# Shaping a nanobody against a four-helix bundle

A lysine near the end of the target's chain stands out in this site, surrounded by acidic, aromatic and aliphatic side chains of the starting binder. The target is a four-helix bundle protein from Bacteroidota, and the binder is a 121-residue nanobody. All structures and binding effects here are computed, not measured.

Target sequence: MKIDRPYEQLPVWKNLMEFVKMIYMVTSTFPPDEKEGITRKLRNSVTDIPVFIASGVSSRISIDSKPFLQQASSALMQTETLLLISMHLSIIQASEFESFQNQILVLNDELQQLIIRIDRKFN

Starting nanobody: QVQLQESGGGLVQAGGSLRLSCAASGTISSNYDMGWYRQAPGKEREFVAAILYVGLALYADSVKGRFTISRDNAKNTVYLQMNSLKPEDTAVYYCAVDELNSVTREWTRYWGQGTQVTVSS

In silico complex, binder last:
């Protein structure tokens, strides 16, 4: 039976699981030559985001959760950069990049709000 | 405007237990965190524990494993179960609510009046 972890209830977690799925879907259409190139890099960076969140809030939140959440935000920016490169290489269209960027803005805001909530308790 | 009422403080011997309660009343959004802070004589107020609007709990390192925070959403009440109490836990314990206004994106904190906890050796 599946055990529900506390971080699975976070709004950012739910939105992120859908975002990861969308990155896997779009990269499945990338040129085969990129399988070990930008496809791999995108899939590595986007999957790192929830891994860092889980590491930071695995059983409970503390001030020590903050560096992990910051690493998740960094991985989100790496994903955006790889998507931007994909657009400049004409692998994805500008409209596709803009759609992903809008989702990334929401995800990053949710991460920053969680960091703010933690900071407010300890300050 | 939110009003907070703490209860459950008192005198207890080291190793004992107390349960604090804090009831919130008034009109608030559904997006709020509840928590406990404490202030010993001559010290700054320090964070003890909080429960976020999604049910995740935070604890200060000094109370991990001994204190448990829980929330009854139907009563807008937060509880702090304090076990294995030490003389160092002696303080006035304050309930707090952090509310996020979803429109203005501004945070407001409301404080209770406090309840004394005294742990004798």
């Amino acid at each position: 039976m599946k055990i529900d972890r506390p971080y699975e209830q976070l709004p950012v977690w739910k939105n992120l699981m859908e975002f990861v799925k969308m990155i896997y879907m779009v990269t499945s259409t990338f040129p085969p030559d990129e399988k070990e190139g930008i496809t791999r890099k995108l899939r590595n960076s986007v999957t790192d985001i929830p891994v860092f969140i889980a590491s930071g809030v695995s059983s409970r939140i503390s001030i020590d959760s903050k560096p992990f959440l910051q690493q998740a935000s960094s991985a989100l920016m790496q994903t955006e950069t790889l998507l931007l490169i994909s657009m400049h290489l004409s692998i994805i269209q500008a409209s596709e990049f803009e759609s992903f960027q809008n989702q990334i803005l929401v995800l990053n805001d949710e991460l920053q709000q969680l960091i703010i909530r933690i900071d407010r308790k300890f300050n | 405007q939110v009003q907070l009422q703490e209860s459950g403080g008192g005198l207890v011997q080291a190793g004992g237990s107390l349960r604090l309660s804090c009831a919130a009343s008034g009109t608030i959004s559904s997006n709020y965190d509840m928590g406990w802070y404490r202030q010993a004589p001559g010290k700054e107020r320090e964070f003890v524990a909080a429960i976020l609007y999604v049910g995740l709990a935070l604890y200060a390192d000094s109370v991990k494993g001994r204190f448990t925070i829980s929330r009854d959403n139907a009563k807008n009440t937060v509880y702090l179960q304090m076990n294995s109490l030490k003389p160092e836990d002696t303080a006035v314990y304050y309930c707090a609510v952090d509310e996020l206004n979803s429109v203005t994106r501004e945070w407001t904190r409301y404080w209770g009046q406090g309840t004394q906890v005294t742990v004798s050796s």

Numbering runs sequentially along each chain and follows no antibody scheme. Each candidate makes substitutions in the reference, the best binder so far, and is compared with it.

## Candidate 1

Q: In the binder's CDR2 loop, Y53 rests against target R117 and V54 against target P11. Does Y53T+V54Y undermine the reference?

A: No, it is predicted to keep pace, and the reference stays. T53 hydrogen-bonds to target R117, while Y54 meets target L10, P11 and R117. Gaining one ring may offset losing the other.

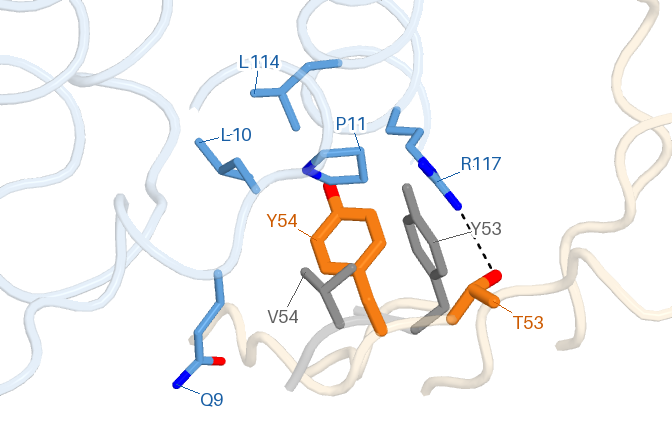
Y53T+V54Y near target L10, P11 and R117, with old side chains gray, new ones orange and target residues blue. Here and below, any dashes link polar atoms that lie close in one sampled model; the description keeps to bonds found in a majority of the models.

## Candidate 2

Q: R105 in CDR3 forms a salt bridge with target D109 and leans on target Q113. What's the outcome of R105L?

A: A reduction in predicted binding. L105 makes no lasting target contact, so the lost charge pair is the likely cost.

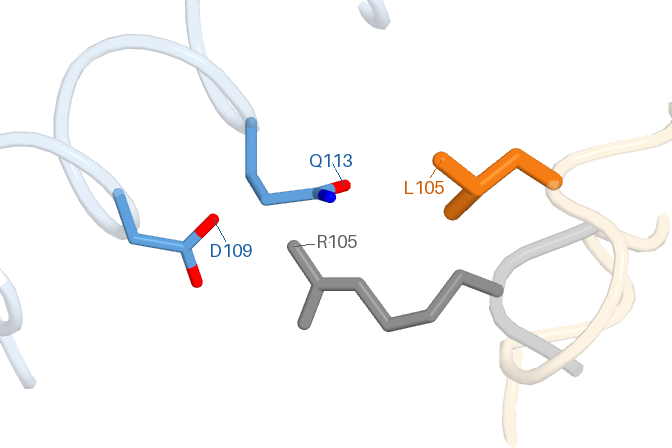
R105L beside target D109 and Q113.

## Candidate 3

Q: L58 in CDR2 lies against target I61 and K121, and D98 in CDR3 pairs with target R120 and K121. What's the verdict on L58I+D98S?

A: Unfavourable, with far weaker predicted binding. No reliable binding arrangement emerges. Removing an acid beside two positive charges is a plausible cause, but this pair cannot assign blame.

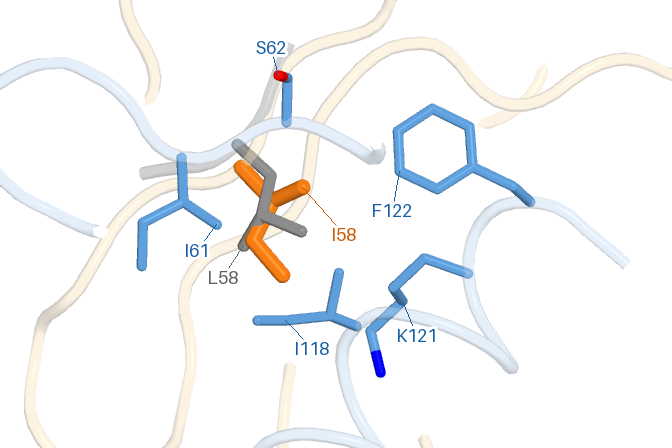
L58I among target I61, S62, I118, K121 and F122.

## Candidate 4

Q: A50 in CDR2 sits against target K121. Does A50Y make this a weaker binder?

A: Yes, a far weaker one is predicted, and its placement becomes uncertain. A tyrosine ring probably cannot fit where alanine's methyl group meets the lysine.

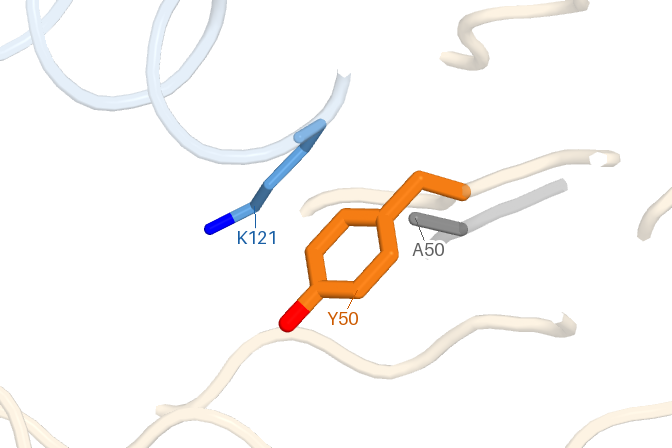
A50Y beside target K121.

## Candidate 5

Q: L52 in CDR2 grazes target I61, L114 and K121. R109 in CDR3 hydrogen-bonds to the backbone of target R120, close to its positive charge. How would binding shift with L52Q+R109E?

A: It is predicted to weaken greatly, leaving no dependable structure. Glutamate looks complementary to arginine, but losing the backbone bond or putting a polar group near hydrophobic residues could outweigh that.

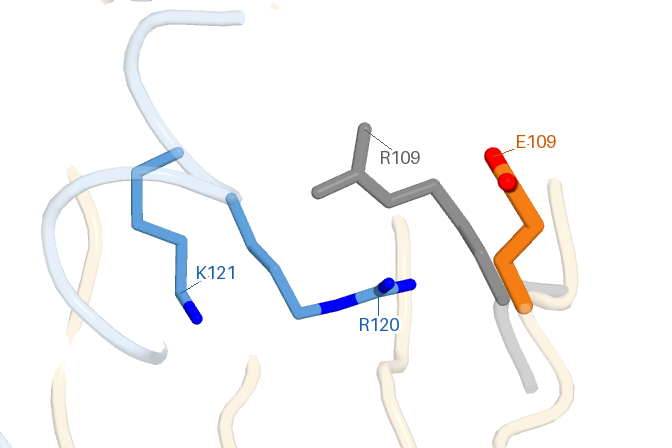
R109E, laid onto the earlier design's pose, near target R120 and K121.

## Candidate 6

Q: A57 in CDR2 shares a backbone hydrogen bond with target I61, and L100 in CDR3 only skims target Q113 and R117. Does A57P+L100Y undermine the reference?

A: No, it builds on it in the prediction and becomes the new reference. Y100 settles against target Q113, and binder L52 against target I61. P57 loses the backbone bond and scarcely reaches target I61. Broader aromatic packing or a stiffer CDR2 could be responsible.

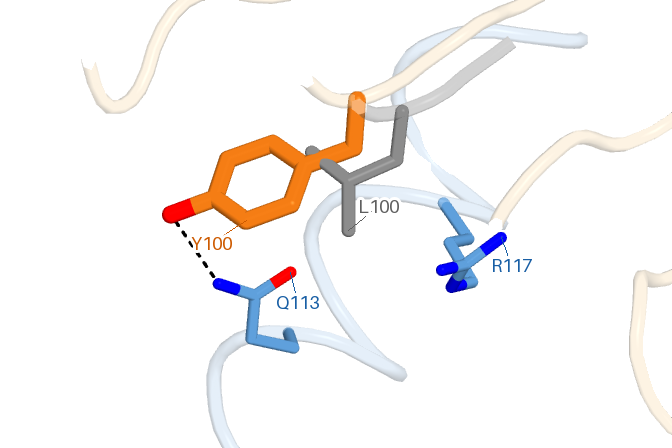
L100Y beside target Q113 and R117.

## Candidate 7

Q: Binder L58 now nestles among target I61, S62, K121 and F122. What's the outcome of L58F?

A: A large reduction in computed binding. F58 keeps target I61 and K121 but trades S62 and F122 for R117 and I118. Framework Y37 loses its packing and hydrogen bond with target K121, suggesting that the ring pushes the interface out of register.

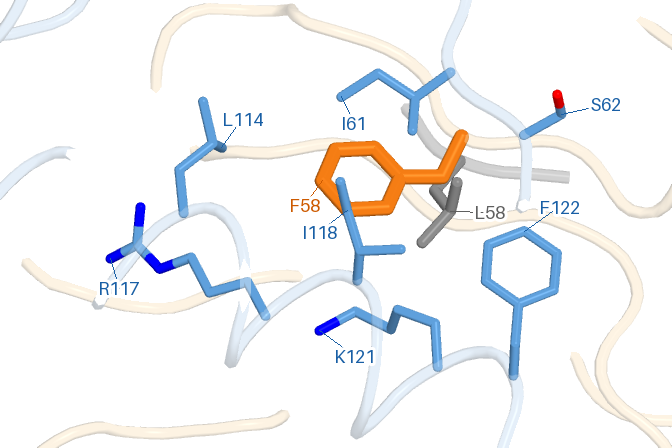
L58F among target I61, S62, R117, I118, K121 and F122.

## Candidate 8

Q: E99 in CDR3 has no persistent target contact. What's the verdict on E99V?

A: Unfavourable, with weaker predicted binding. V99 also makes no stable contact, so contacts don't explain the result. An effect on loop shape or overall charge is possible.

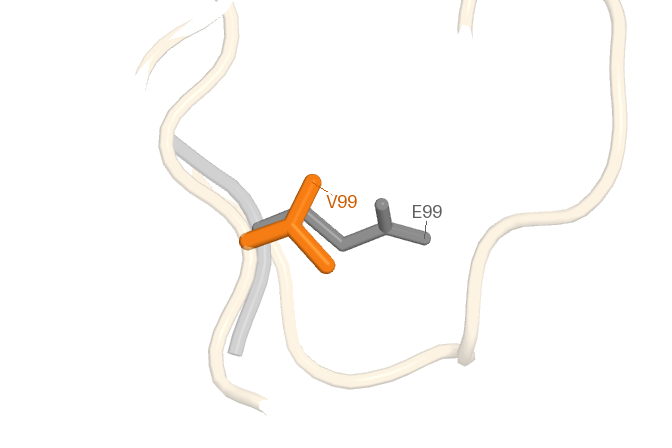
E99V, with no target residue close enough to draw.

## Candidate 9

Q: N31 in CDR1 hydrogen-bonds to target R117, and L56 in CDR2 covers target P6 and L10. Does N31W+L56I make a weaker binder?

A: Yes, much weaker by prediction, with no trustworthy placement. Tryptophan may crowd the arginine, or isoleucine's branching may disturb CDR2.

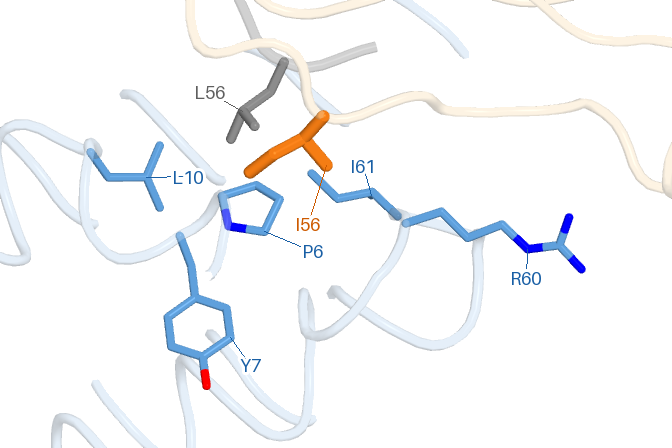
L56I near target P6, Y7, L10 and I61.

## Candidate 10

Q: D33 in CDR1 forms salt bridges with target R117 and K121, as binder D98 does with target R120 and K121. How would binding shift with D33Y+D98E?

A: It is expected to weaken sharply, and the complex cannot be modelled with confidence. One acid disappears and the other lengthens, either of which could spoil the pairing around the lysine.

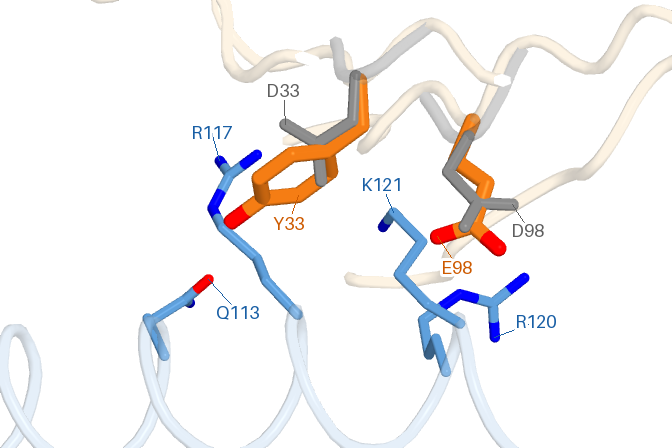
D33Y+D98E, laid onto the earlier design's pose, near target R117, R120 and K121.

## Candidate 11

Q: Binder L58 contacts target I61, S62, K121 and F122, while binder R109 bonds to the backbone of target R120. Does L58Y+R109N undermine the reference?

A: Yes, predicted binding falls steeply. Y58 keeps leucine's partners and adds target I118 and a hydrogen bond to the backbone of target I63. However, N109 disengages, and binder Y37 loses target K121, as it does with L58F. An aromatic ring may again be too bulky, though R109N could share the blame.

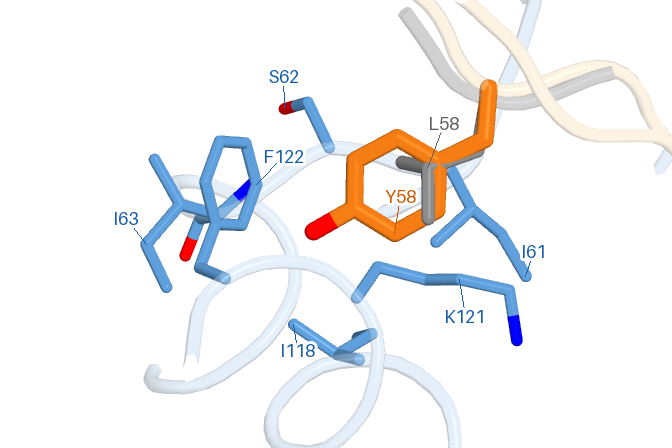
L58Y among target I61, S62, I63, I118, K121 and F122.

## Candidate 12

Q: Binder D98 bridges target R120 and K121. What's the outcome of D98S alone?

A: A large predicted reduction, with no convincing bound arrangement. Short, neutral serine presumably cannot balance these positive charges. This substitution could therefore account for candidate 3, leaving the effect of L58I unknown.

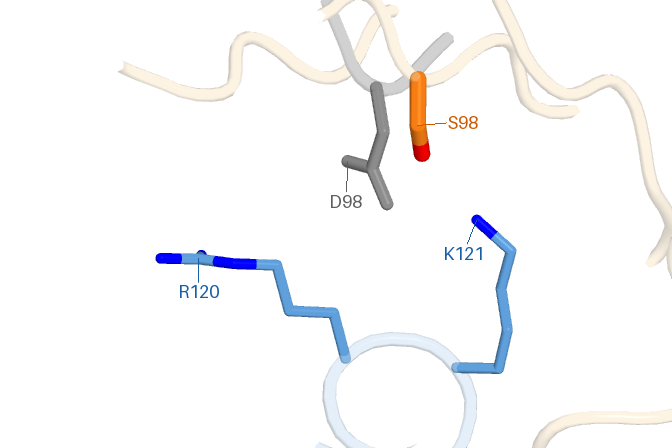
D98S beside target R120 and K121.

## Candidate 13

Q: Binder L56 rests on target P6 and L10. What's the verdict on L56F?

A: Unfavourable, as modelled binding weakens. F56 adds target Y7 and V57, but binder L52 shifts from target I61 to R117, and binder L58 loses target S62 and K121. The ring seems to gain contacts at its neighbours' expense.

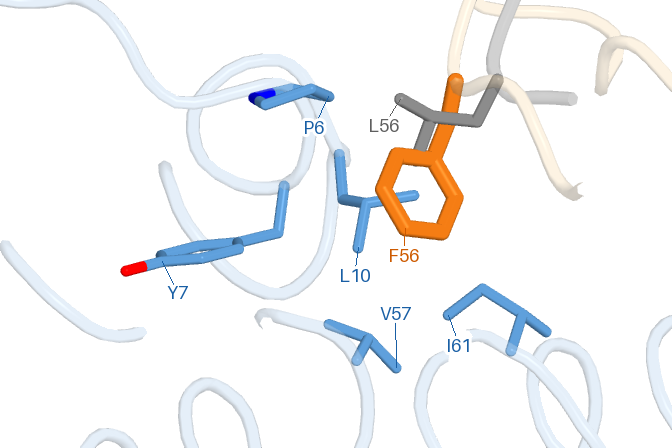
L56F near target P6, Y7, L10 and V57.

## Candidate 14

Q: Binder L52 and L58 both touch target I61, and L58 also meets target S62, K121 and F122. Does L52P+L58N make a weaker binder?

A: Yes, a far weaker one in the computation, with its position on the target unresolved. Proline may distort CDR2, and polar asparagine probably replaces leucine's packing poorly.

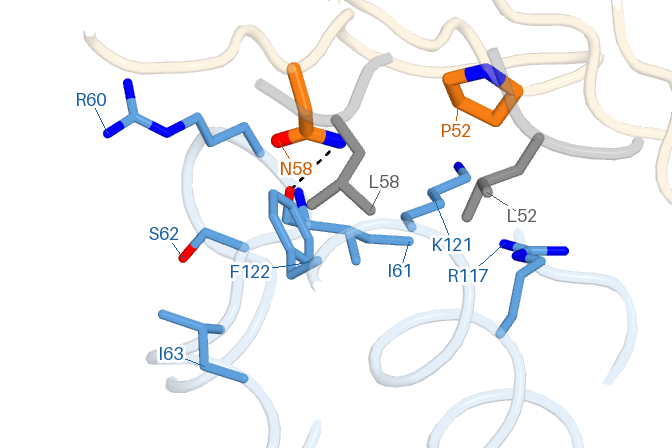
L52P+L58N near target I61, S62, K121 and F122.

## Candidate 15

Q: Binder Y53 lies along target R117. How would binding shift with Y53I?

A: It is predicted to weaken. I53 hardly reaches target R117, binder V54 loses target P11, and binder W107 loses target I116. Isoleucine offers the arginine neither a flat ring nor threonine's hydrogen bond, which may explain the drop.

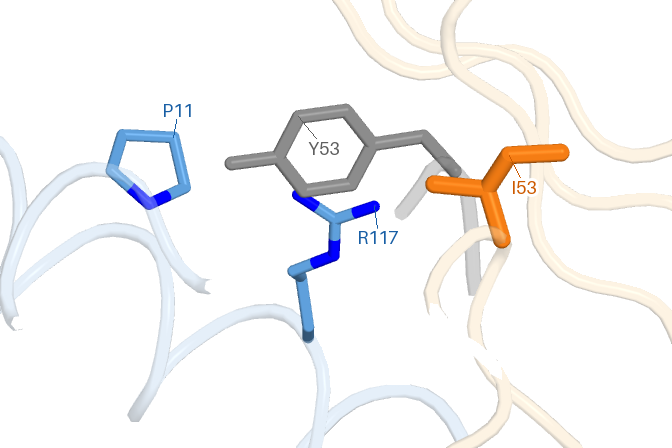
Y53I beside target P11 and R117.

## Candidate 16

Q: Binder Y53 and V54 contact target R117 and P11, respectively. Does Y53W+V54M undermine the reference?

A: No, predicted binding improves, and this becomes the reference. W53 spans target P11, L114 and R117, and M54 keeps target P11, although binder L56 loses target L10. The broader ring plausibly fills the site better, but methionine's share cannot be separated.

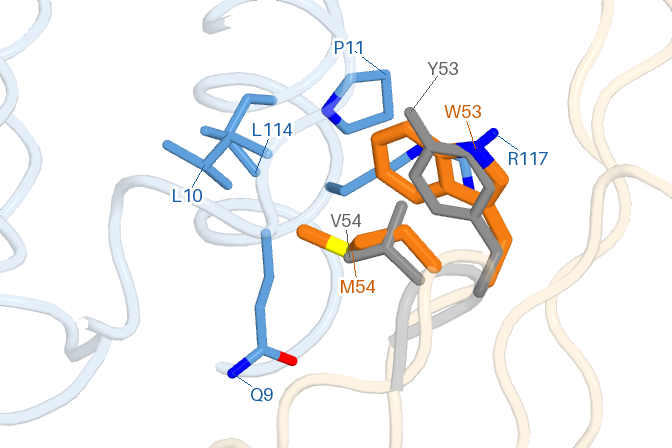
Y53W+V54M near target P11, L114 and R117.

## Candidate 17

Q: W107 in CDR3 lies across target I116, R117 and R120. What's the outcome of W107Q?

A: A predicted improvement, carried forward as the reference. Q107 keeps only target R120, while binder Y100 gains target I116, binder W53 gains target Q113, and binder N31 makes a backbone hydrogen bond with target R117. Target R120 loses both its salt bridge to binder D98 and its repulsive closeness to binder R109. The smaller side chain may let its neighbours settle better.

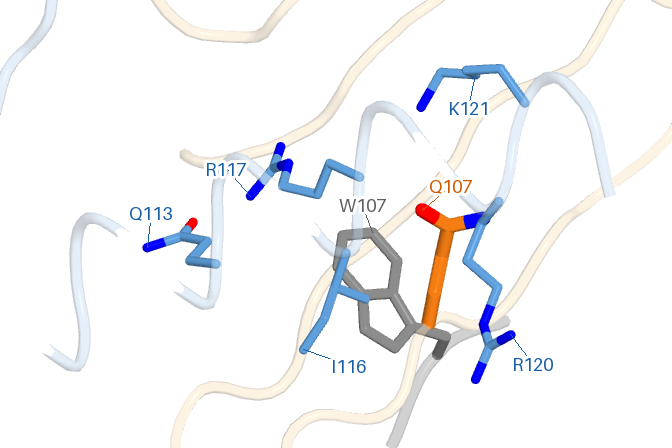
W107Q near target Q113, I116, R117 and R120.

## Candidate 18

Q: Binder N31 has a backbone hydrogen bond with target R117. What's the verdict on N31T?

A: Neutral. Predicted binding is about the same, and the reference stays. T31 also hydrogen-bonds to target R117, so another small polar residue appears to serve.

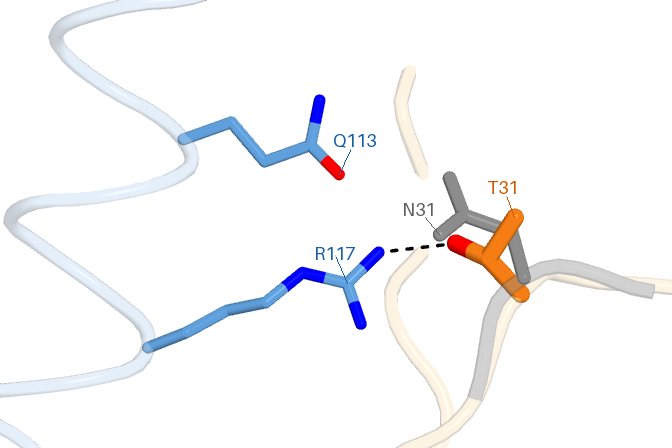
N31T beside target Q113 and R117.

## What this target wants

The best design is candidate 17, carrying Y53W+V54M+A57P+L100Y+W107Q. It is predicted to bind far better than the start, with a confidently modelled interface.

Final sequence: QVQLQESGGGLVQAGGSLRLSCAASGTISSNYDMGWYRQAPGKEREFVAAILWMGLPLYADSVKGRFTISRDNAKNTVYLQMNSLKPEDTAVYYCAVDEYNSVTREQTRYWGQGTQVTVSS

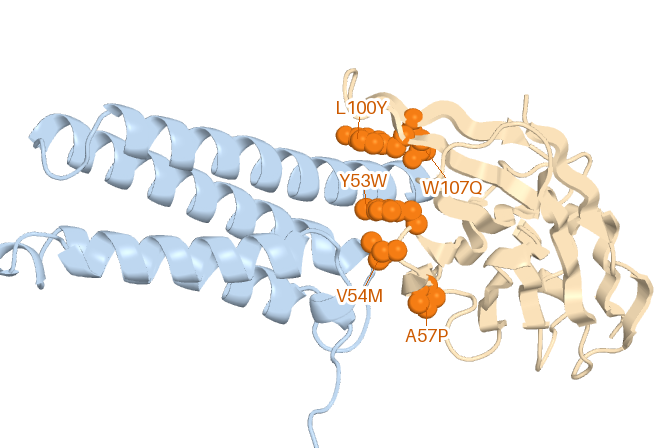
The final complex, with the target pale blue, the binder pale orange and side chains that differ from the start as orange spheres.

The predictions favour acids facing the target's basic helix: binder D33 pairs with target R117 and K121, and binder D98 with target K121. The evidence is most direct for D98. Around that lysine they favour a close fit from binder Y37, F47, a small A50 and leucine at 58.

Along the same helix, the favoured binder has aromatics at 53 and 100, though each arrives with a second substitution. It also has a small polar residue at 31, arginine at 105 to pair with target D109, and glutamine in preference to tryptophan at 107.

The predictions argue against aromatic rings at binder positions 50, 56 and 58, isoleucine at 53, and the neutral replacements tried at D98, E99 and R105. Extra contacts from a larger side chain are a poor guide on this target, so check what its neighbours gain or lose.